# Mutants of a minibinder against Yarrowia lipolytica ETT1

Target, Enhancer of translation termination 1 (ETT1): MAKRPLGLNKANKSKKKKLDSAEKAEKAVAKEISPENDESAEPAPALTLDADEEDDMGQLESLYKNWTSSERDSPRILHGVVHECDSLLQKAKGEGLPARFHEIYAASLLDLAEFADKKKPVKKKKVKSDDVAPETSDMFVDAALERVETGLEQYPEDAGLLFVKSRALKQDIDEKMSAVSKEERKETAKKMISQLNKILEVFKLAQKHASTVTPAQLDVVEELIELSGALESVVKQSDISETTLVACEKFYNEILASEKDENTVKKAHRGVGTCKMIVADSLLDLLDDDDEDNDDTVELAKKNLKAAIEHFQKSETDEDGEFMVTLAETMIQYGNLFETESDDQKKWYGEAVKRLRQAQRLGVGKYDEMILELEDD

Starting binder, 98 residues: SKERIRELMFKLMKLLERIAQLAEKIEELAKEGDPETVRELHLKISILEMRLILLAFKIMNLQYHGSPEEVEELEQEIERLEDEIQKLEEELEQLSKE

This is the structural model for those sequences.
């Protein structure tokens, strides 16, 4: 008698992750219901006698570094950065600002979108002015895209601006997908799938001009892969098989072939593993008929899940509890494909339990019930 | 029609077995071989494996709605990938003799 598969459903995890992010953004927006301090960014005249562009950019860089080196859970720092950007923009009338200014401004607007309300303002009049502060997450993303394009008009090959553009375009897809009704989701997802590969091309262009890439910058490519899988699930797959997933996996394998920075190599392993996991999920979704003709498909899914686990293990750190949960879920899904109570199933459930326990010790989730089910064999 | 799809999947699984054998031979070369050559071979194999896996996905979709023309196109692509795998098998054999 076959035992029901155990574990966290991938669709449930994606929905749980989105709910957690939306809850966080909603909570942060409530904390800053009224950003009242349109205080003049200009200090008292006696204190600003020596302000010049290099000193101003140095101050902006310092404010932004306070954000990037923090836990990134308080939007007050970001509001300070954006306020300083607004001040510098007014001060620079008729003169260009450096590419780095536009990059920080757009990146800060994108980061603010994570804290913003998803609701549309009800009684706000439309104001066609760059001086109007965004209030909803989609408005922050739109403002960031406008800032990036303004910067790229002056600095069309700037790597920093192109990296932020790829981030902004990806977040724009998230906003569009969250805003549509259930009746429109499938058609909207089809349109968004065609844009994913173009975003990867923007990222590759940025990398070409930068000559290198940081692990943090690679987060966009990982997010593109995850978004590709989510959109394919809505559309019932196949439309993206030769486009984004192939292009992303090829890109990550090219990074692995060069073997540069160790943290970049770990990110590339995570990228390949995610691609393999998406393929396995798609293969398993096709098994509704449940007959012996599916043995080759199950073997192919097992092969992909094993490869995903191997790559994920090369990307493990002691500090990333959320990734430990991802790896555990993959191990459970792989274990589910073995015979019930087999030694192989028990082995992989045991490996998953190790990661779930460690994730809990790091404060990520509560898995006591799941662990009991996995060990109850 | 359904038997042709099963035959395509069987052929594809055989090609994946040949890729796995190539990967094992490359692991042996990695102990003494040129690191850049070994990395290039790993990349080539990874791309071919990914292409075969995506073809398996296309084959599975054809179970429900496949036409004879679509099946023939997949057969031709599998033959093309088989030729590429054979070329890599020959390249690796030459490297093993050096």

The site was a mostly helical surface between target Ser238 and Asn304, mixing charged, polar and hydrophobic side chains. All structures and binding changes below were predicted by computation, and none was measured. Each mutant was made from the running best, initially the starting binder, and compared with it.

## p.Met60Phe

Here p.Met60Phe was examined, in helix 2 of a starting binder whose pose was too uncertain to assign contacts. Predicted binding was diminished by it. The mutant also lacked a reliable pose, so contacts could not explain the decline, and it was dropped.

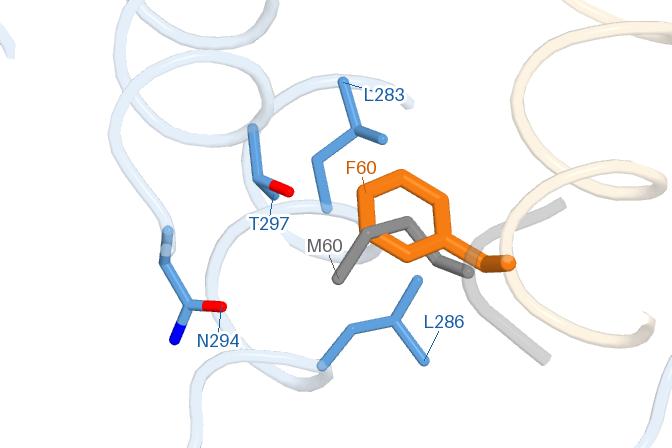
Binder p.Met60Phe with target Leu283, Leu286 and Thr297, showing the old side chain in gray, the new in orange and target residues in blue. Only one of the repeated predictions is pictured each time, with dashes for its possible hydrogen bonds; the text counts only contacts that most of the models share.

## p.Met9Gln

Binder Met9 in helix 1, likewise without assignable contacts, became glutamine. Predicted affinity declined from the running best. No dependable pose emerged to suggest why, and Met9 was retained.

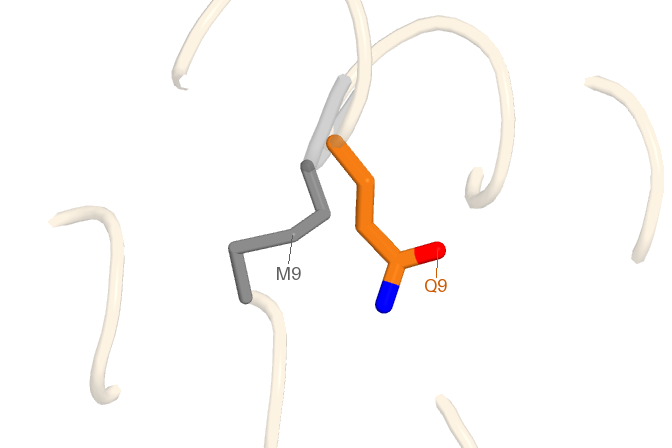
Binder p.Met9Gln, with the old binder overlaid on the new pose and no target residue near enough to draw.

## p.Met60Leu

Binder Met60, still without defined partners, became leucine. The thing to know about p.Met60Leu is that it strengthened the modelled interaction. The binder now took a well-defined pose, with Leu60 against target Thr297. A compact, branched hydrophobe may have fitted better than flexible methionine or bulky phenylalanine. This mutant became the running best.

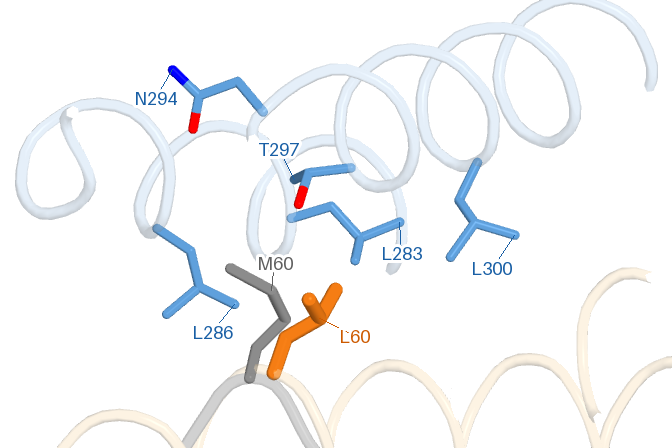
Binder p.Met60Leu with target Leu283, Leu286, Thr297 and Leu300.

## p.Ala56Gln

Binder Ala56 in helix 2 only grazed target Leu300. Under p.Ala56Gln, predicted binding was far worse. The pose became unreliable, perhaps because a longer, polar side chain could not be accommodated beside that leucine. Ala56 stayed.

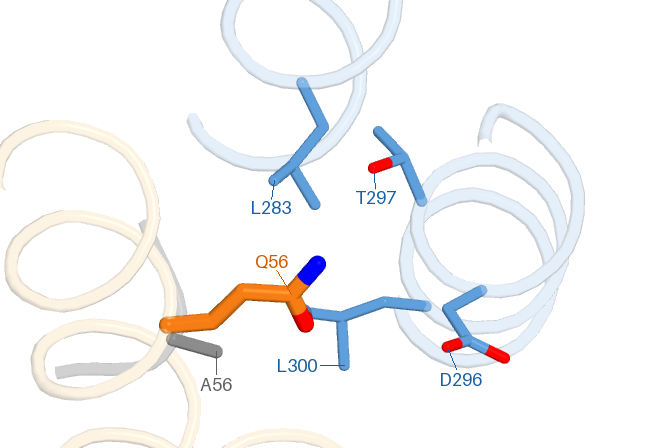
Binder p.Ala56Gln with target Leu283, Asp296, Thr297 and Leu300.

## p.Gln63Val

Binder Gln63, late in helix 2, had no consistent target contact. The p.Gln63Val change hurt predicted binding badly. The binder could no longer be placed with confidence. Contacts did not explain this, although valine's low helix propensity may have mattered. The mutation was discarded.

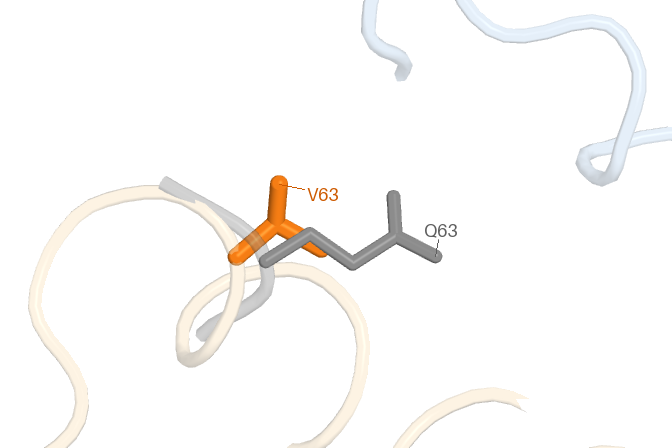
Binder p.Gln63Val, with the old binder overlaid on the new pose and no target residue within drawing range.

## p.Leu43Met

Here p.Leu43Met was examined, where the binder's helix 2 rested on target Asn253 and Glu254. Computed binding was probably diminished. Met43 kept both partners, but binder Arg6 lost its salt bridge to target Asp293, and binder Met50 traded target Val246 for Cys275. Binder Glu77 also approached the similarly charged target Glu242. Poorer electrostatics could account for a decline, and Leu43 was kept.

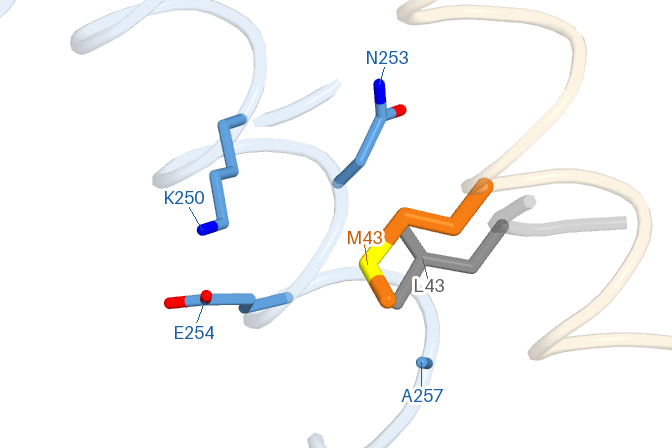
Binder p.Leu43Met with target Lys250, Asn253, Glu254 and Ala257.

## p.Asn61Gly

Binder Asn61 in helix 2, hydrogen-bonded to target Ser238, became glycine. Predicted affinity showed no real departure from the running best. Gly61 had no stable partner, and the pose shifted. Binder Ile47 left target Lys250, and binder Glu49 lost its packing and salt bridge with target Lys303. In exchange, binder Lys2 and Glu17 formed salt bridges with target Asp293 and Lys303, respectively, and binder Met9 met target Leu300. Gains and losses apparently cancelled, and the mutation was not carried forward.

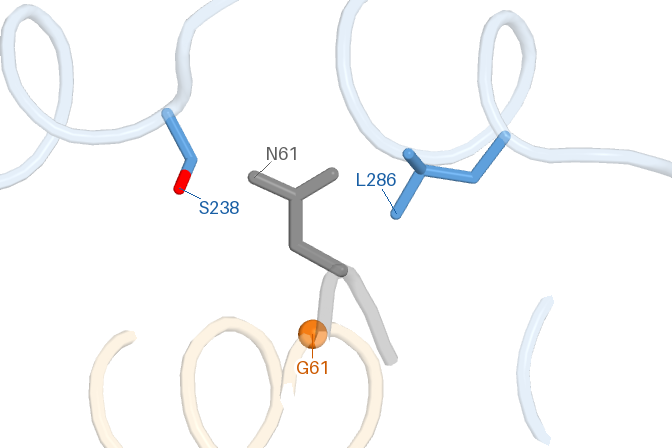
Binder p.Asn61Gly with target Ser238 and Leu286.

## p.Asn61Thr

The same binder Asn61, with its hydrogen bond to target Ser238, became threonine. This mutation strengthened the predicted interaction. Thr61 packed against Ser238, and binder Tyr64 gained a hydrogen bond to target Asp296, while binder Lys58 lost its salt bridge to target Glu242. The new packing and hydrogen bond plausibly outweighed the losses. The mutant became the running best.

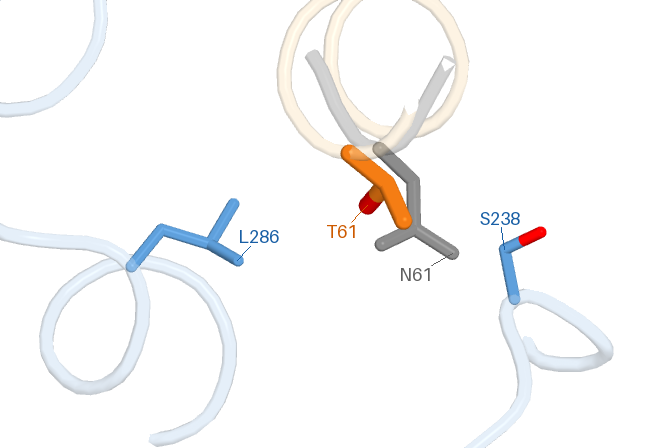
Binder p.Asn61Thr with target Ser238 and Leu286.

## p.Leu60Asn and p.Tyr64Arg

Binder Leu60 lay against target Thr297, and binder Tyr64, in a loop, hydrogen-bonded to target Asp296. Under p.Leu60Asn with p.Tyr64Arg, modelled binding was much worse. No trustworthy pose remained. Losing hydrophobic packing at position 60 was a plausible cause, but neither mutation was tested alone. Both were dropped.

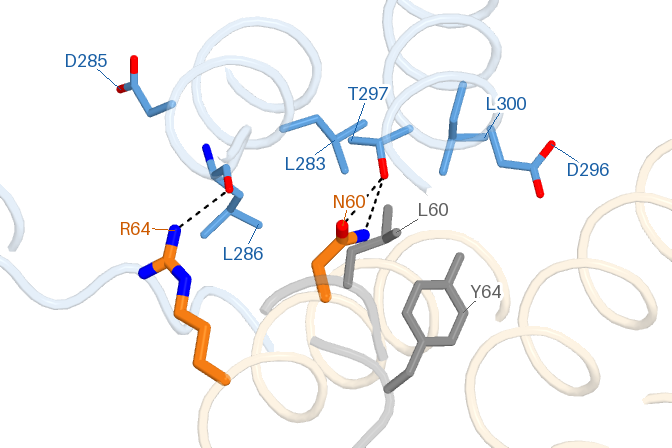
Binder p.Leu60Asn and p.Tyr64Arg with target Leu283, Leu286, Asp296 and Thr297.

## p.Phe57Leu and p.Leu60Asp

Binder Phe57 in helix 2 nestled among target Ser238, Ile240, Ser282, Leu283 and Leu286, while binder Leu60 touched target Thr297. The combined p.Phe57Leu and p.Leu60Asp change severely hurt predicted binding. The pose became uncertain. Removing the ring, placing a charge near target leucines, or both could have been responsible. Neither mutation was kept.

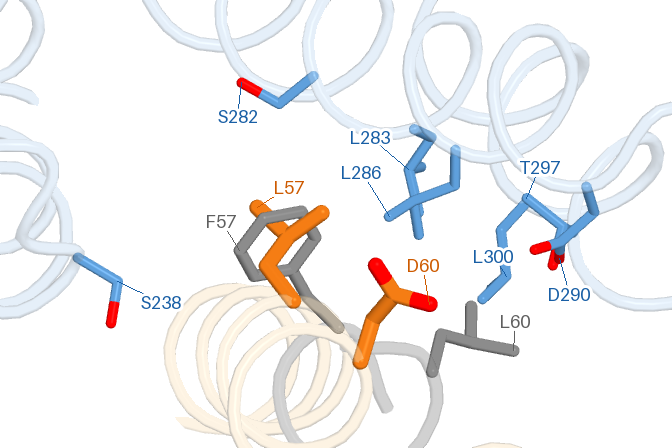
Binder p.Phe57Leu and p.Leu60Asp with target Ser282, Leu283, Leu286 and Thr297.

## p.Phe57Asn

Here p.Phe57Asn was examined alone, replacing the binder ring that lay by target Ile240, Leu283 and Leu286. Predicted binding was greatly diminished. The binder had no reliable placement, suggesting that a small amide could not replace a large ring on this hydrophobic patch. The running best was unchanged.

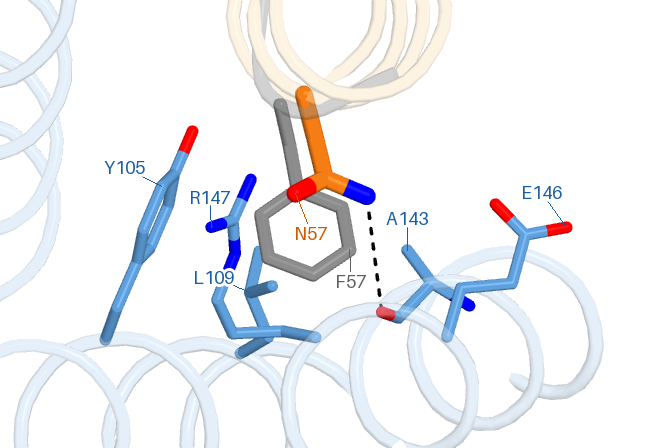
Binder p.Phe57Asn, with the old binder overlaid on the new pose, beside target Tyr105, Leu109, Glu146 and Arg147.

## p.Ser46Val and p.Phe57Tyr

Binder Ser46 in helix 2, which brushed target Asn253, became valine, and binder Phe57, on the patch around target Leu283, became tyrosine. Predicted affinity improved over the running best. Val46 lightly touched target Glu249 and Asn253, and Tyr57 kept all the ring's partners except Ser238.

Elsewhere, binder Met50 reached target Leu245, binder Lys58 regained its salt bridge to target Glu242, and binder Arg39 no longer sat near the positive target Lys260. Binder Tyr64 lost its hydrogen bond. Preserved aromatic packing and better charge pairing may explain the gain, though neither mutation could be credited alone. Both were carried forward.

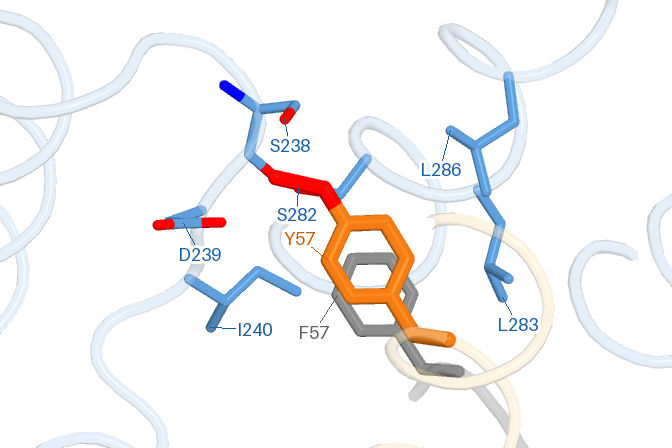
Binder p.Phe57Tyr with target Ile240, Ser282, Leu283 and Leu286.

## p.Lys2Glu and p.Glu49Phe

Binder Lys2 in helix 1 had no persistent partner, whereas binder Glu49 in helix 2 lay along target Lys303 and formed a salt bridge with it. The thing to know about p.Lys2Glu with p.Glu49Phe is that the pair sharply weakened the computed interaction. The pose was no longer well defined. Losing the salt bridge may have contributed, as may adding negative charge against an acid-rich site. Both mutations were rejected.

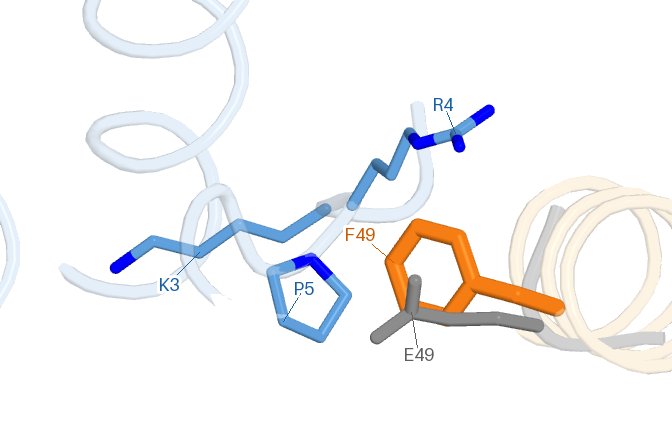
Binder p.Glu49Phe, with the old binder overlaid on the new pose, beside target Lys3, Arg4 and Pro5.

## p.Val46Leu and p.Leu60Met

Binder Val46 skimmed target Glu249 and Asn253, and binder Leu60 rested on target Thr297. Under p.Val46Leu with p.Leu60Met, predicted binding was worse. Leu46 only grazed Asn253, and Met60 switched to target Leu286. Packing was gained and lost elsewhere, and binder Arg6 lost its salt bridge to target Asp293. The result fitted the earlier preference for leucine at position 60, although Leu46 may have contributed. Neither mutation was kept.

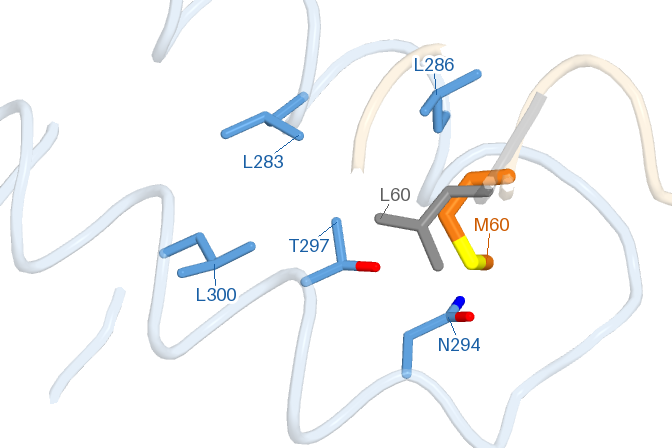
Binder p.Leu60Met with target Leu283, Leu286, Thr297 and Leu300.

## The resulting design and the target's preferences

The overall best carried p.Ser46Val, p.Phe57Tyr, p.Met60Leu and p.Asn61Thr. It had a confidently modelled interface and far better predicted binding than the start.

Final binder: SKERIRELMFKLMKLLERIAQLAEKIEELAKEGDPETVRELHLKIVILEMRLILLAYKILTLQYHGSPEEVEELEQEIERLEDEIQKLEEELEQLSKE

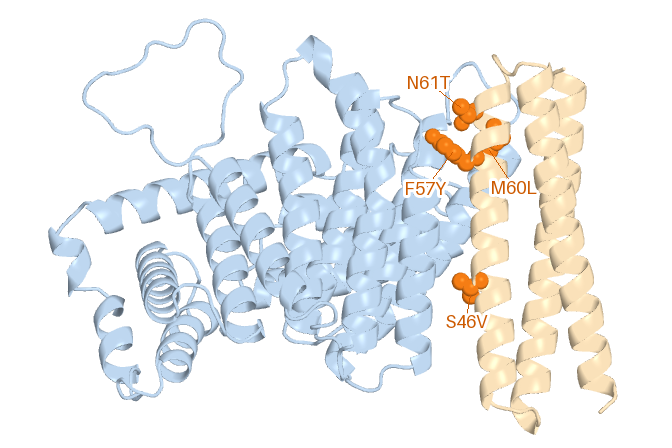
The whole final complex, with the target pale blue, the binder pale orange and side chains differing from the start as orange spheres.

The predictions favored an interface carried mainly by binder helix 2. Position 57 suited an aromatic ring against target Ile240, Leu283 and Leu286, and position 60 suited leucine against target Thr297. Small alanine was preferred to glutamine at 56, and threonine to asparagine or glycine at 61. Valine at 46 was supported only together with Tyr57.

Binder Leu43, Ile47, Met50, Ile53 and Leu54 extended the nonpolar face, helped by Met9 and Met13 in helix 1, though most of these were never varied. Binder Arg6, Glu49 and Lys58 supplied opposite charges to target Asp293, Lys303 and Glu242, respectively.

The predictions argued against a small polar residue at binder position 57, phenylalanine or methionine at 60, and valine at 63. Less directly, paired mutations cautioned against polar or charged residues at 60 and against removing the acid at 49.